Engineer: The target is a gamma-glutamylcyclotransferase family protein from Cyanophyceae.

Target sequence: MQPTTVVFVYGSLLRGGQYHSLLQGAEFLGTDSLNHIDLYSLGPYPMAVRGRNRLYGECYRIPLSLLPRLDELEDHPRVYERQWVQLDSGTFAWVYLGRPEQVQGCSLIPSGRWLVRDQSGA

Starting minibinder sequence: QRSPEEKAFARLLELVKASGLSDEKSIAAFKAFKRKIFEARAENKRPLSEYDIEDWLRERGLIQ

Structure prediction before any mutation:
């Protein structure tokens, strides 16, 4: 049995998102949320930061060996920092968060839910 | 109306798909793009435009 971990995703790795295929073969554990997080739009993708709202997303059990690939995708730790958190369900998971200075001037998404969009323009 | 960053990202996705990049090169392209946007914002510089993406990827050896 290979070792596994859990990730909580809220942006381009969501089902229907541009990078979701990197989670192919991972076990979908369900939807979840994380309190005290503000979600911002950077335009093509979002960034969540510590704050006062609630972030919504999806949990996956992944092989531990996949974590470095996700770290690369997110340019961890320079752009997003991976944090070990307890989700609202009580599940522990990795989540990729930014810092507040990175979202200065960006639009808050009050719902805490990133809407995955079709890149075809339809 | 789409932002300059959104237009540049859409162009990136087109080129990644059209060039048939391996998963490893696709990840590298997306990482470099996120880093470039991050750096531009931190330095208050113009974002990478949709018209720059093809040459920018070639400079990095990610497409031919």
């Amino acid at each position: 049995m290979q070792p596994t971990t859990v990730v909580f995703v809220y942006g381009s790795l969501l089902r229907g998102g541009q990078y979701h295929s990197l989670l192919q073969g991972a076990e979908f554990l369900g939807t979840d949320s994380l309190n005290h997080i503000d979600l911002y739009s950077l335009g093509p993708y979002p960034m969540a930061v510590r704050g006062r709202n609630r972030l919504y997303g999806e949990c996956y059990r992944i092989p531990l060996s996949l974590l470095p690939r996700l770290d690369e995708l997110e340019d961890h730790p320079r752009v997003y920092e991976r944090q070990w958190v307890q989700l609202d369900s009580g599940t522990f998971a990795w989540v990729y968060l930014g810092r507040p200075e990175q979202v200065q001037g960006c639009s808050l998404i009050p719902s805490g839910r990133w809407l995955v969009r079709d890149q075809s323009g339809a | 109306q789409r932002s300059p960053e959104e237009k540049a990202f859409a162009r990136l996705l087109e080129l990644v798909k059209a060039s048939g990049l391996s998963d490893e090169k696709s990840i590298a392209a997306f990482k470099a793009f996120k880093r470039k946007i991050f750096e531009a914002r931190a330095e208050n510089k113009r974002p990478l435009s949709e018209y720059d993406i093809e040459d920018w990827l070639r400079e990095r050896g990610l497409i031919q």

Analyst: Every structure and binding outcome here is computed rather than measured.

Engineer: Is predicted binding to the target lower or higher after the binder mutations R2E/E5I/F38Q/E39D?

Analyst: Higher, and this variant becomes the reference. On binder helix 2, Asp39 forms a salt bridge with target Arg78 that Glu39 lacks. Gln38 keeps Phe38's contact with target Val79 but leaves Arg78 and Gln102. On helix 1, Ile5 meets target Pro44 as Glu5 does, while loop position 2 stays unengaged. The new charge pair may outweigh the lost packing, though no mutation is tested alone.

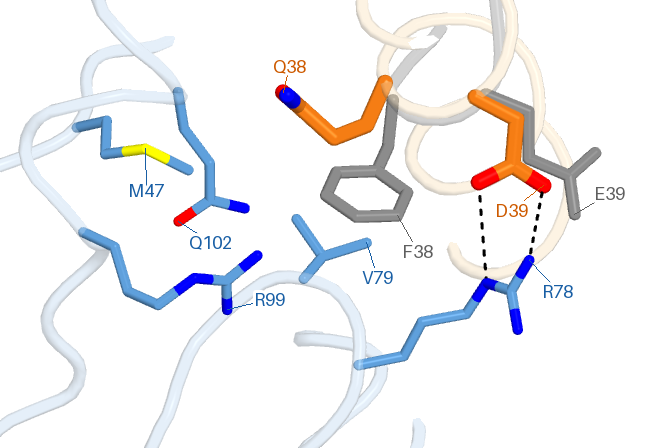
F38Q/E39D near target Arg78, Val79 and Gln102, with old side chains gray, new ones orange and target residues blue. In every panel, a dashed line is a polar contact in that particular model; a bond that most other predictions lack is treated as absent in the text.

Engineer: Does predicted binding survive V16F/D39E intact?

Analyst: No, it weakens sharply, with no reliable bound structure. D39E alters the binder's partner for target Arg78. Val16, on binder helix 1, has no lasting target contact, so a bulky ring there might disturb the binder's own fold.

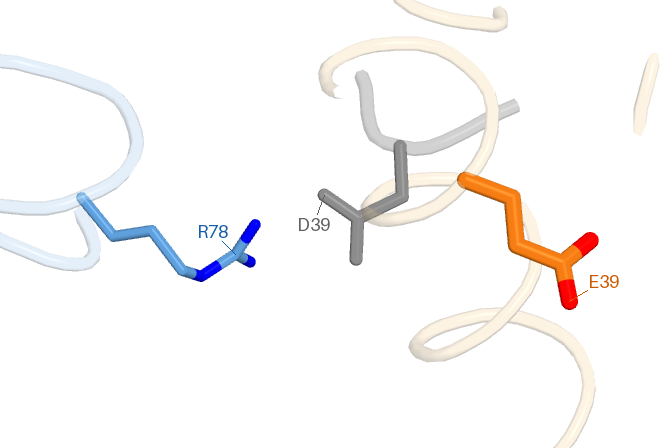
D39E beside target Arg78.

Engineer: For modelled binding, is E6Y/K34Y an upgrade or a downgrade?

Analyst: A large downgrade, leaving the binder's placement uncertain. In the reference, binder Glu6 rests against target Gly43 and Pro44. Binder Lys34 lies along target Tyr45, hydrogen-bonds to the Leu73 backbone and pairs with Glu74. Tyrosine cannot supply that positive charge, a plausible cause.

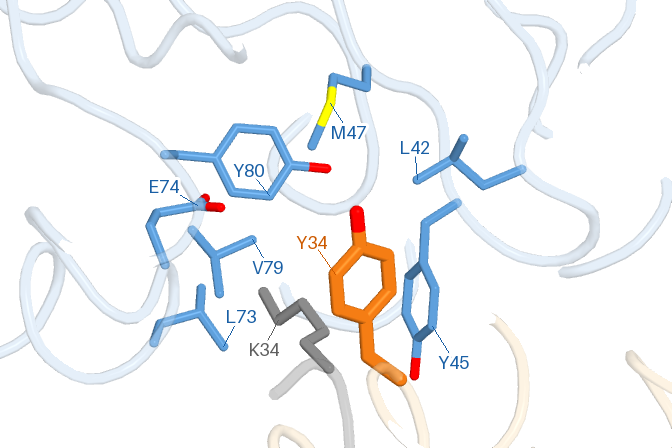
K34Y among target Tyr45, Leu73 and Glu74.

Engineer: Is computed binding lower or higher after L13F/K31R/R35E/D39W?

Analyst: Much lower, and no dependable complex emerges. In the reference, binder Leu13 touches target Gln18, and binder Lys31 meets target Glu72 and Asp75. Binder Arg35 and Asp39 pair with target Asp75 and Arg78, respectively. The mutations remove both pairings, and Glu35 probably repels Asp75.

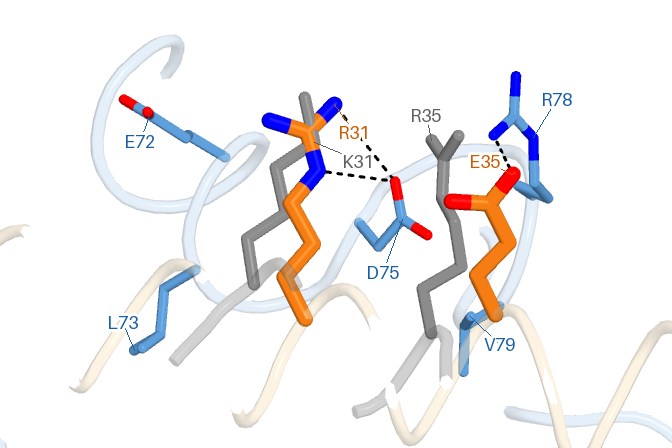
K31R/R35E near target Glu72, Asp75 and Arg78.

Engineer: Is binding expected to survive I27N/F30Y/K31R/K34W intact?

Analyst: No, it weakens greatly, and the new contacts are uncertain. All four mutations sit on helix 2, where Ile27 nestles against target Leu22, Glu72 and Leu73, and Phe30 against target Tyr19. Putting polar asparagine beside the leucines could hurt, as could losing binder Lys34's salt bridge.

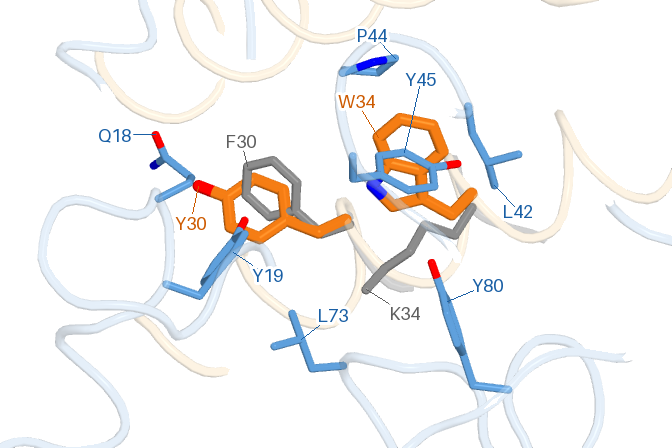
F30Y/K34W overlaid on the reference pose, near target Tyr19, Tyr45 and Leu73.

Engineer: Is K31Y/R41M a predicted upgrade or downgrade for binding?

Analyst: A steep downgrade, without a trustworthy bound arrangement. Binder Arg41, on helix 2, only grazes target Gln102, Gln104 and Cys106. Binder Lys31 lies against the acidic target residues Glu72 and Asp75, which may prefer a flexible, positive side chain to a ring.

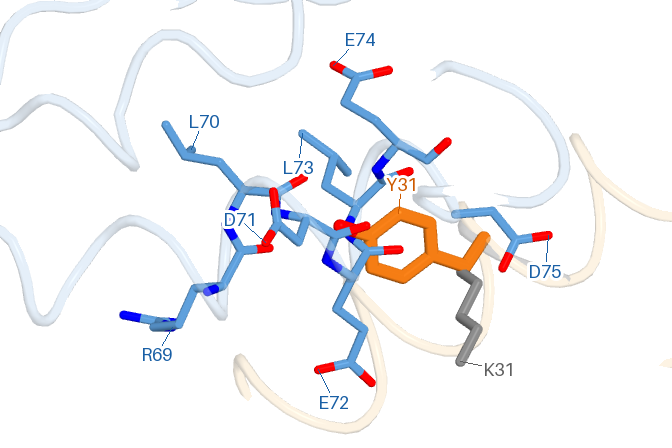
K31Y overlaid on the reference pose, near target Glu72 and Asp75.

Engineer: Is modelled binding lower or higher after R35I/R41M?

Analyst: Far lower, with no clear docking position. Isoleucine would relieve binder Arg35's like-charge encounter with target Arg78, but it forfeits the salt bridge to target Asp75. That may be a poor trade, although R41M, shared with the previous round, could contribute to both losses.

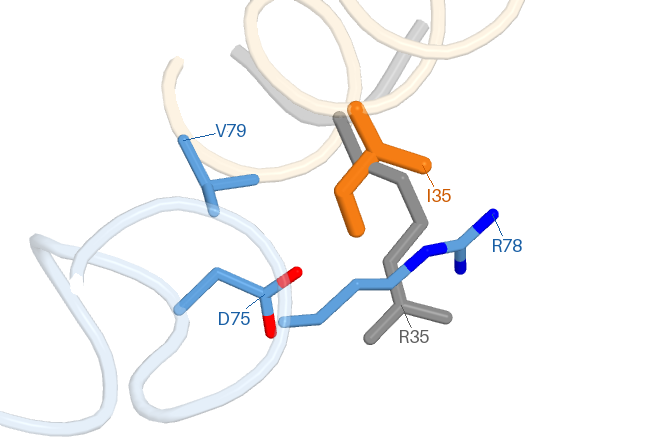
R35I beside target Asp75, Arg78 and Val79.

Engineer: Does computed binding survive F30M/K34L intact?

Analyst: No, it drops steeply, and the binder cannot be placed reliably. Methionine keeps position 30 hydrophobic, where the reference meets target Tyr19. Leucine, however, cannot reproduce binder Lys34's bonds to target Glu74 and the Leu73 backbone, making K34L the likelier cause.

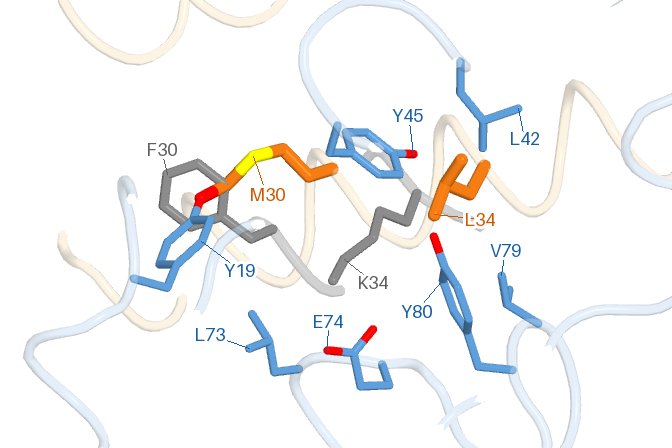
F30M/K34L near target Tyr19, Tyr45, Leu73 and Glu74.

Engineer: For predicted binding, is E2D/F9H/F33L/R41D an upgrade or a downgrade?

Analyst: A major downgrade, with the bound geometry in doubt. In the reference, binder Phe9 covers target Pro44 and Tyr45, and binder Phe33 reaches Tyr45 from the neighboring helix. This target loop may need large hydrophobic rings, though the charge reversal at binder position 41 clouds that reading.

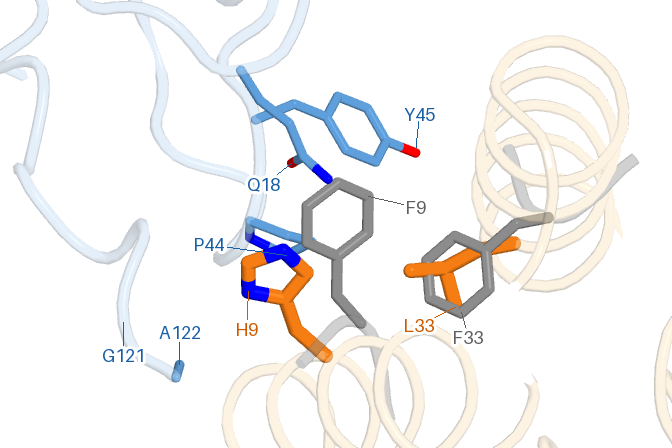
F9H/F33L near target Gln18, Pro44 and Tyr45.

Engineer: Is expected binding lower or higher after E6V/D39Y?

Analyst: Much lower, although the binder still docks. Its Val6 keeps Glu6's contact with target Gly43 but loses Pro44, and its Tyr39 finds no steady partner in place of target Arg78. Binder Phe30 regains a contact with target Leu73, apparently too little to compensate.

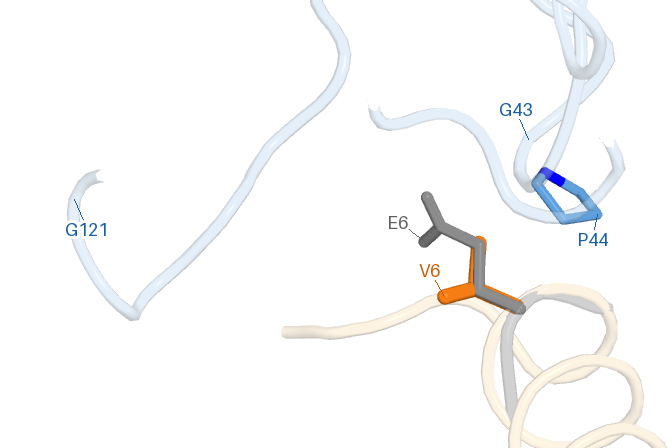
E6V beside target Gly43 and Pro44.

Engineer: Does modelled binding survive F30W/R35Y intact?

Analyst: No, it weakens severely, leaving no credible complex. Tyrosine removes the charge that pairs binder Arg35 with target Asp75, and tryptophan may be too large for binder Phe30's place beside target Tyr19.

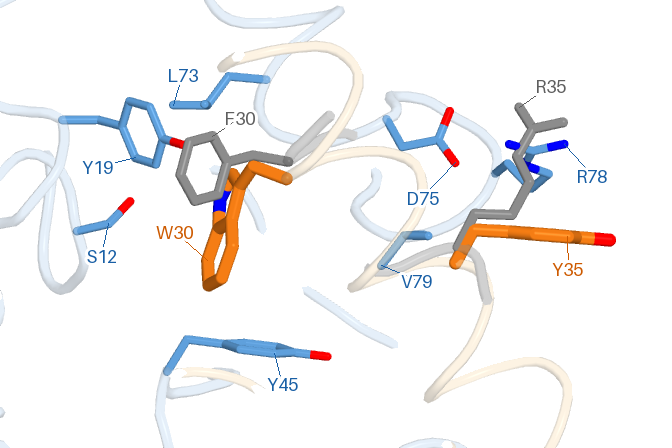
F30W/R35Y near target Tyr19, Leu73, Asp75 and Arg78.

Engineer: For computed binding, is I5Y/Q38Y/D39E/A40L an upgrade or a downgrade?

Analyst: A downgrade. Binder Tyr5 retains target Pro44, and binder Leu40 stays unengaged. Binder Tyr38 keeps target Val79, adds Arg78 and Gln102, and hydrogen-bonds to Arg99. Yet binder Glu39 loses the salt bridge to Arg78. Aspartate's shorter reach may suit that pairing, and the added contacts do not rescue the variant.

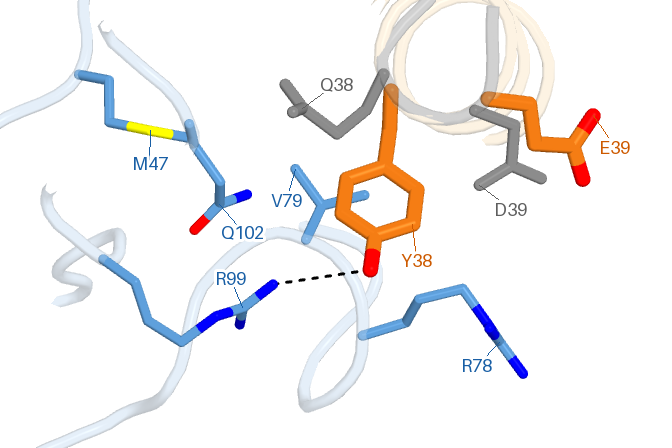
Q38Y/D39E near target Arg78, Val79, Arg99 and Gln102.

Engineer: Is predicted binding lower or higher after F9R/I27N?

Analyst: Far lower, with no well-defined interface. Both mutations put polar groups where the binder has hydrophobic packing: Phe9 against target Pro44 and Tyr45, and Ile27 against target Leu22 and Leu73. Burying a charge or an amide there is probably costly.

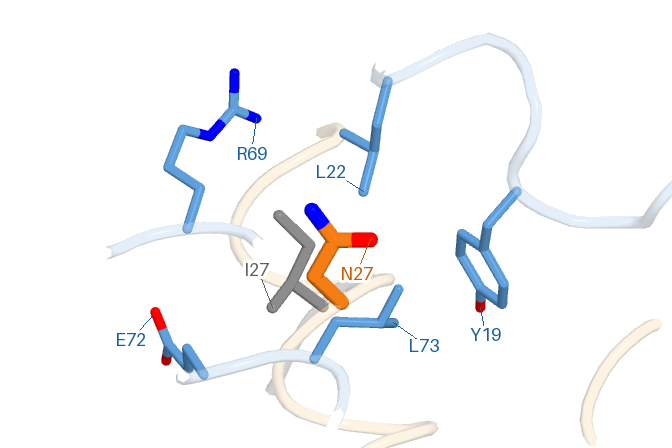
I27N overlaid on the reference pose, near target Leu22, Glu72 and Leu73.

Engineer: Is binding expected to survive F30M/I37V intact?

Analyst: Yes, and it improves, making this the new reference. Binder Met30 keeps Phe30's contact with target Tyr19 and adds Leu73, while binder Val37, like Ile37, only brushes target Tyr45. Elsewhere, binder Phe9 regains target Gln18, binder Asp23 pairs with target Arg69, and binder Ser26 hydrogen-bonds to target Tyr19. Flexible methionine may let the helix settle better, though I37V could share the credit. This also points to K34L as the trouble in F30M/K34L.

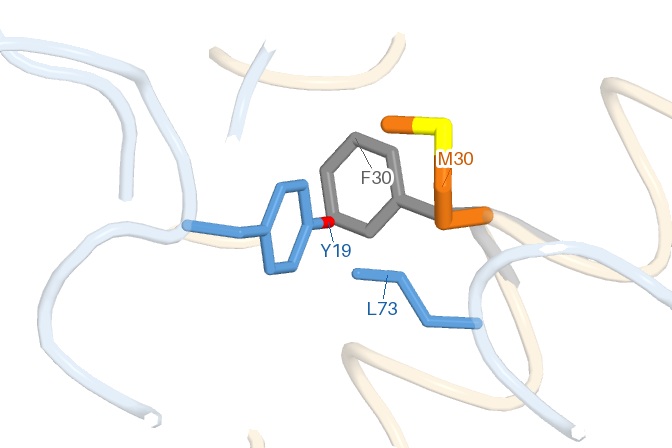
F30M beside target Tyr19 and Leu73.

Engineer: For modelled binding, is F9L/K31F/D39P/R41K an upgrade or a downgrade?

Analyst: A large downgrade, with no convincing placement. Proline removes the binder's salt bridge to target Arg78 and may distort helix 2. The binder also gives up Phe9's ring, Lys31's charge and Arg41, which in this reference hydrogen-bonds to the backbone of target Gln102 and Gln104.

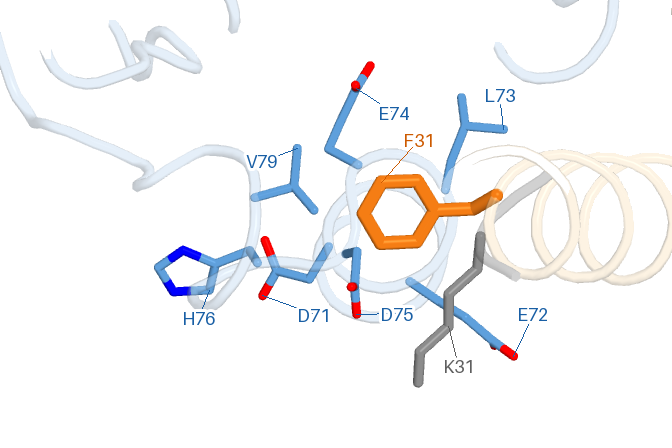
K31F overlaid on the reference pose, near target Glu72 and Asp75.

Engineer: Is computed binding lower or higher after D23E/E24D/K34F/L62V?

Analyst: Much lower, and the new interface is unresolved. Binder Asp23 and Glu24 both pair with target Arg69, and their replacements keep the charge but change the reach. Binder Leu62, in a loop, has no steady target partner. Losing binder Lys34's polar bonds is again a likely cause.

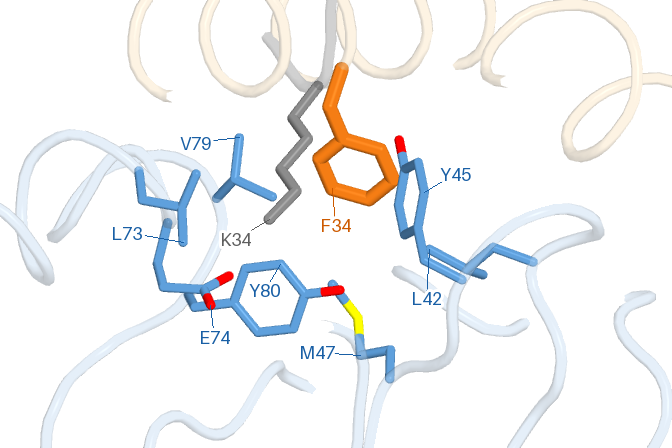
K34F overlaid on the reference pose, near target Tyr45, Leu73 and Glu74.

Engineer: Does predicted binding survive E6K/I27V intact?

Analyst: Yes, it is essentially unchanged, so the reference stays. Binder Lys6 still meets target Gly43 and Pro44, suggesting that a long side chain matters more there than charge. Binder Val27 keeps Ile27's contacts with target Leu22, Arg69, Glu72 and Leu73. Binder Asp23 loses its bridge to Arg69 with no evident net cost.

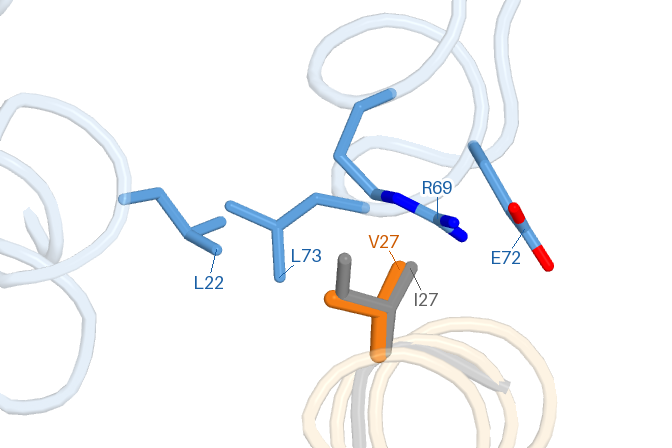
I27V among target Leu22, Arg69, Glu72 and Leu73.

Engineer: Which design is best overall?

Analyst: The one carrying R2E/E5I/F30M/I37V/F38Q/E39D, which has a confidently modelled interface and is predicted to bind far better than the start.

Its sequence: QESPIEKAFARLLELVKASGLSDEKSIAAMKAFKRKVQDARAENKRPLSEYDIEDWLRERGLIQ

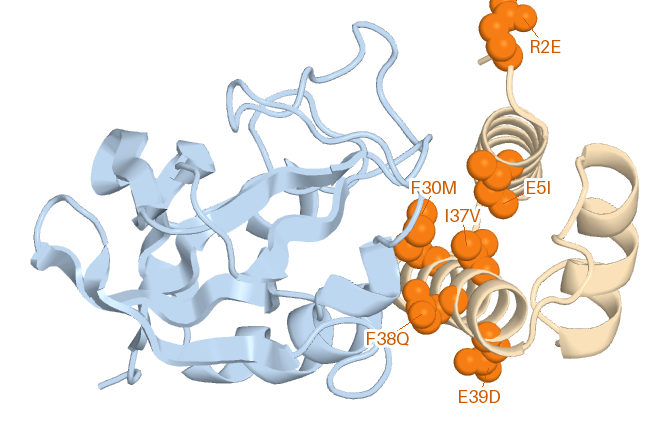
The whole final complex, with the target pale blue, the binder pale orange and side chains that differ from the start as orange spheres.

Engineer: What does this target want from a binder?

Analyst: Mutations come in groups here, so individual preferences are inferences. The predictions favor matched charges along binder helix 2: Lys34 for target Glu74 and the Leu73 backbone, Lys31 and Arg35 around target Glu72 and Asp75, and a short acid, Asp39, for target Arg78. At either end, binder acids at 23 and 24 face target Arg69, and binder Arg41 reaches the target backbone.

They also favor hydrophobic packing: binder Phe9 and Phe33 over the target loop bearing Pro44 and Tyr45, isoleucine or valine at 27 against target Leu22 and Leu73, and methionine at 30 against target Tyr19 and Leu73. Binder position 6 appears to accept a long side chain of either charge.

The predictions argue against aromatic or aliphatic replacements for binder Lys34, removing the charges at 31, 35, 39 or 41, and polar residues at 9 or 27. Larger rings at 30 and proline within helix 2 also look risky.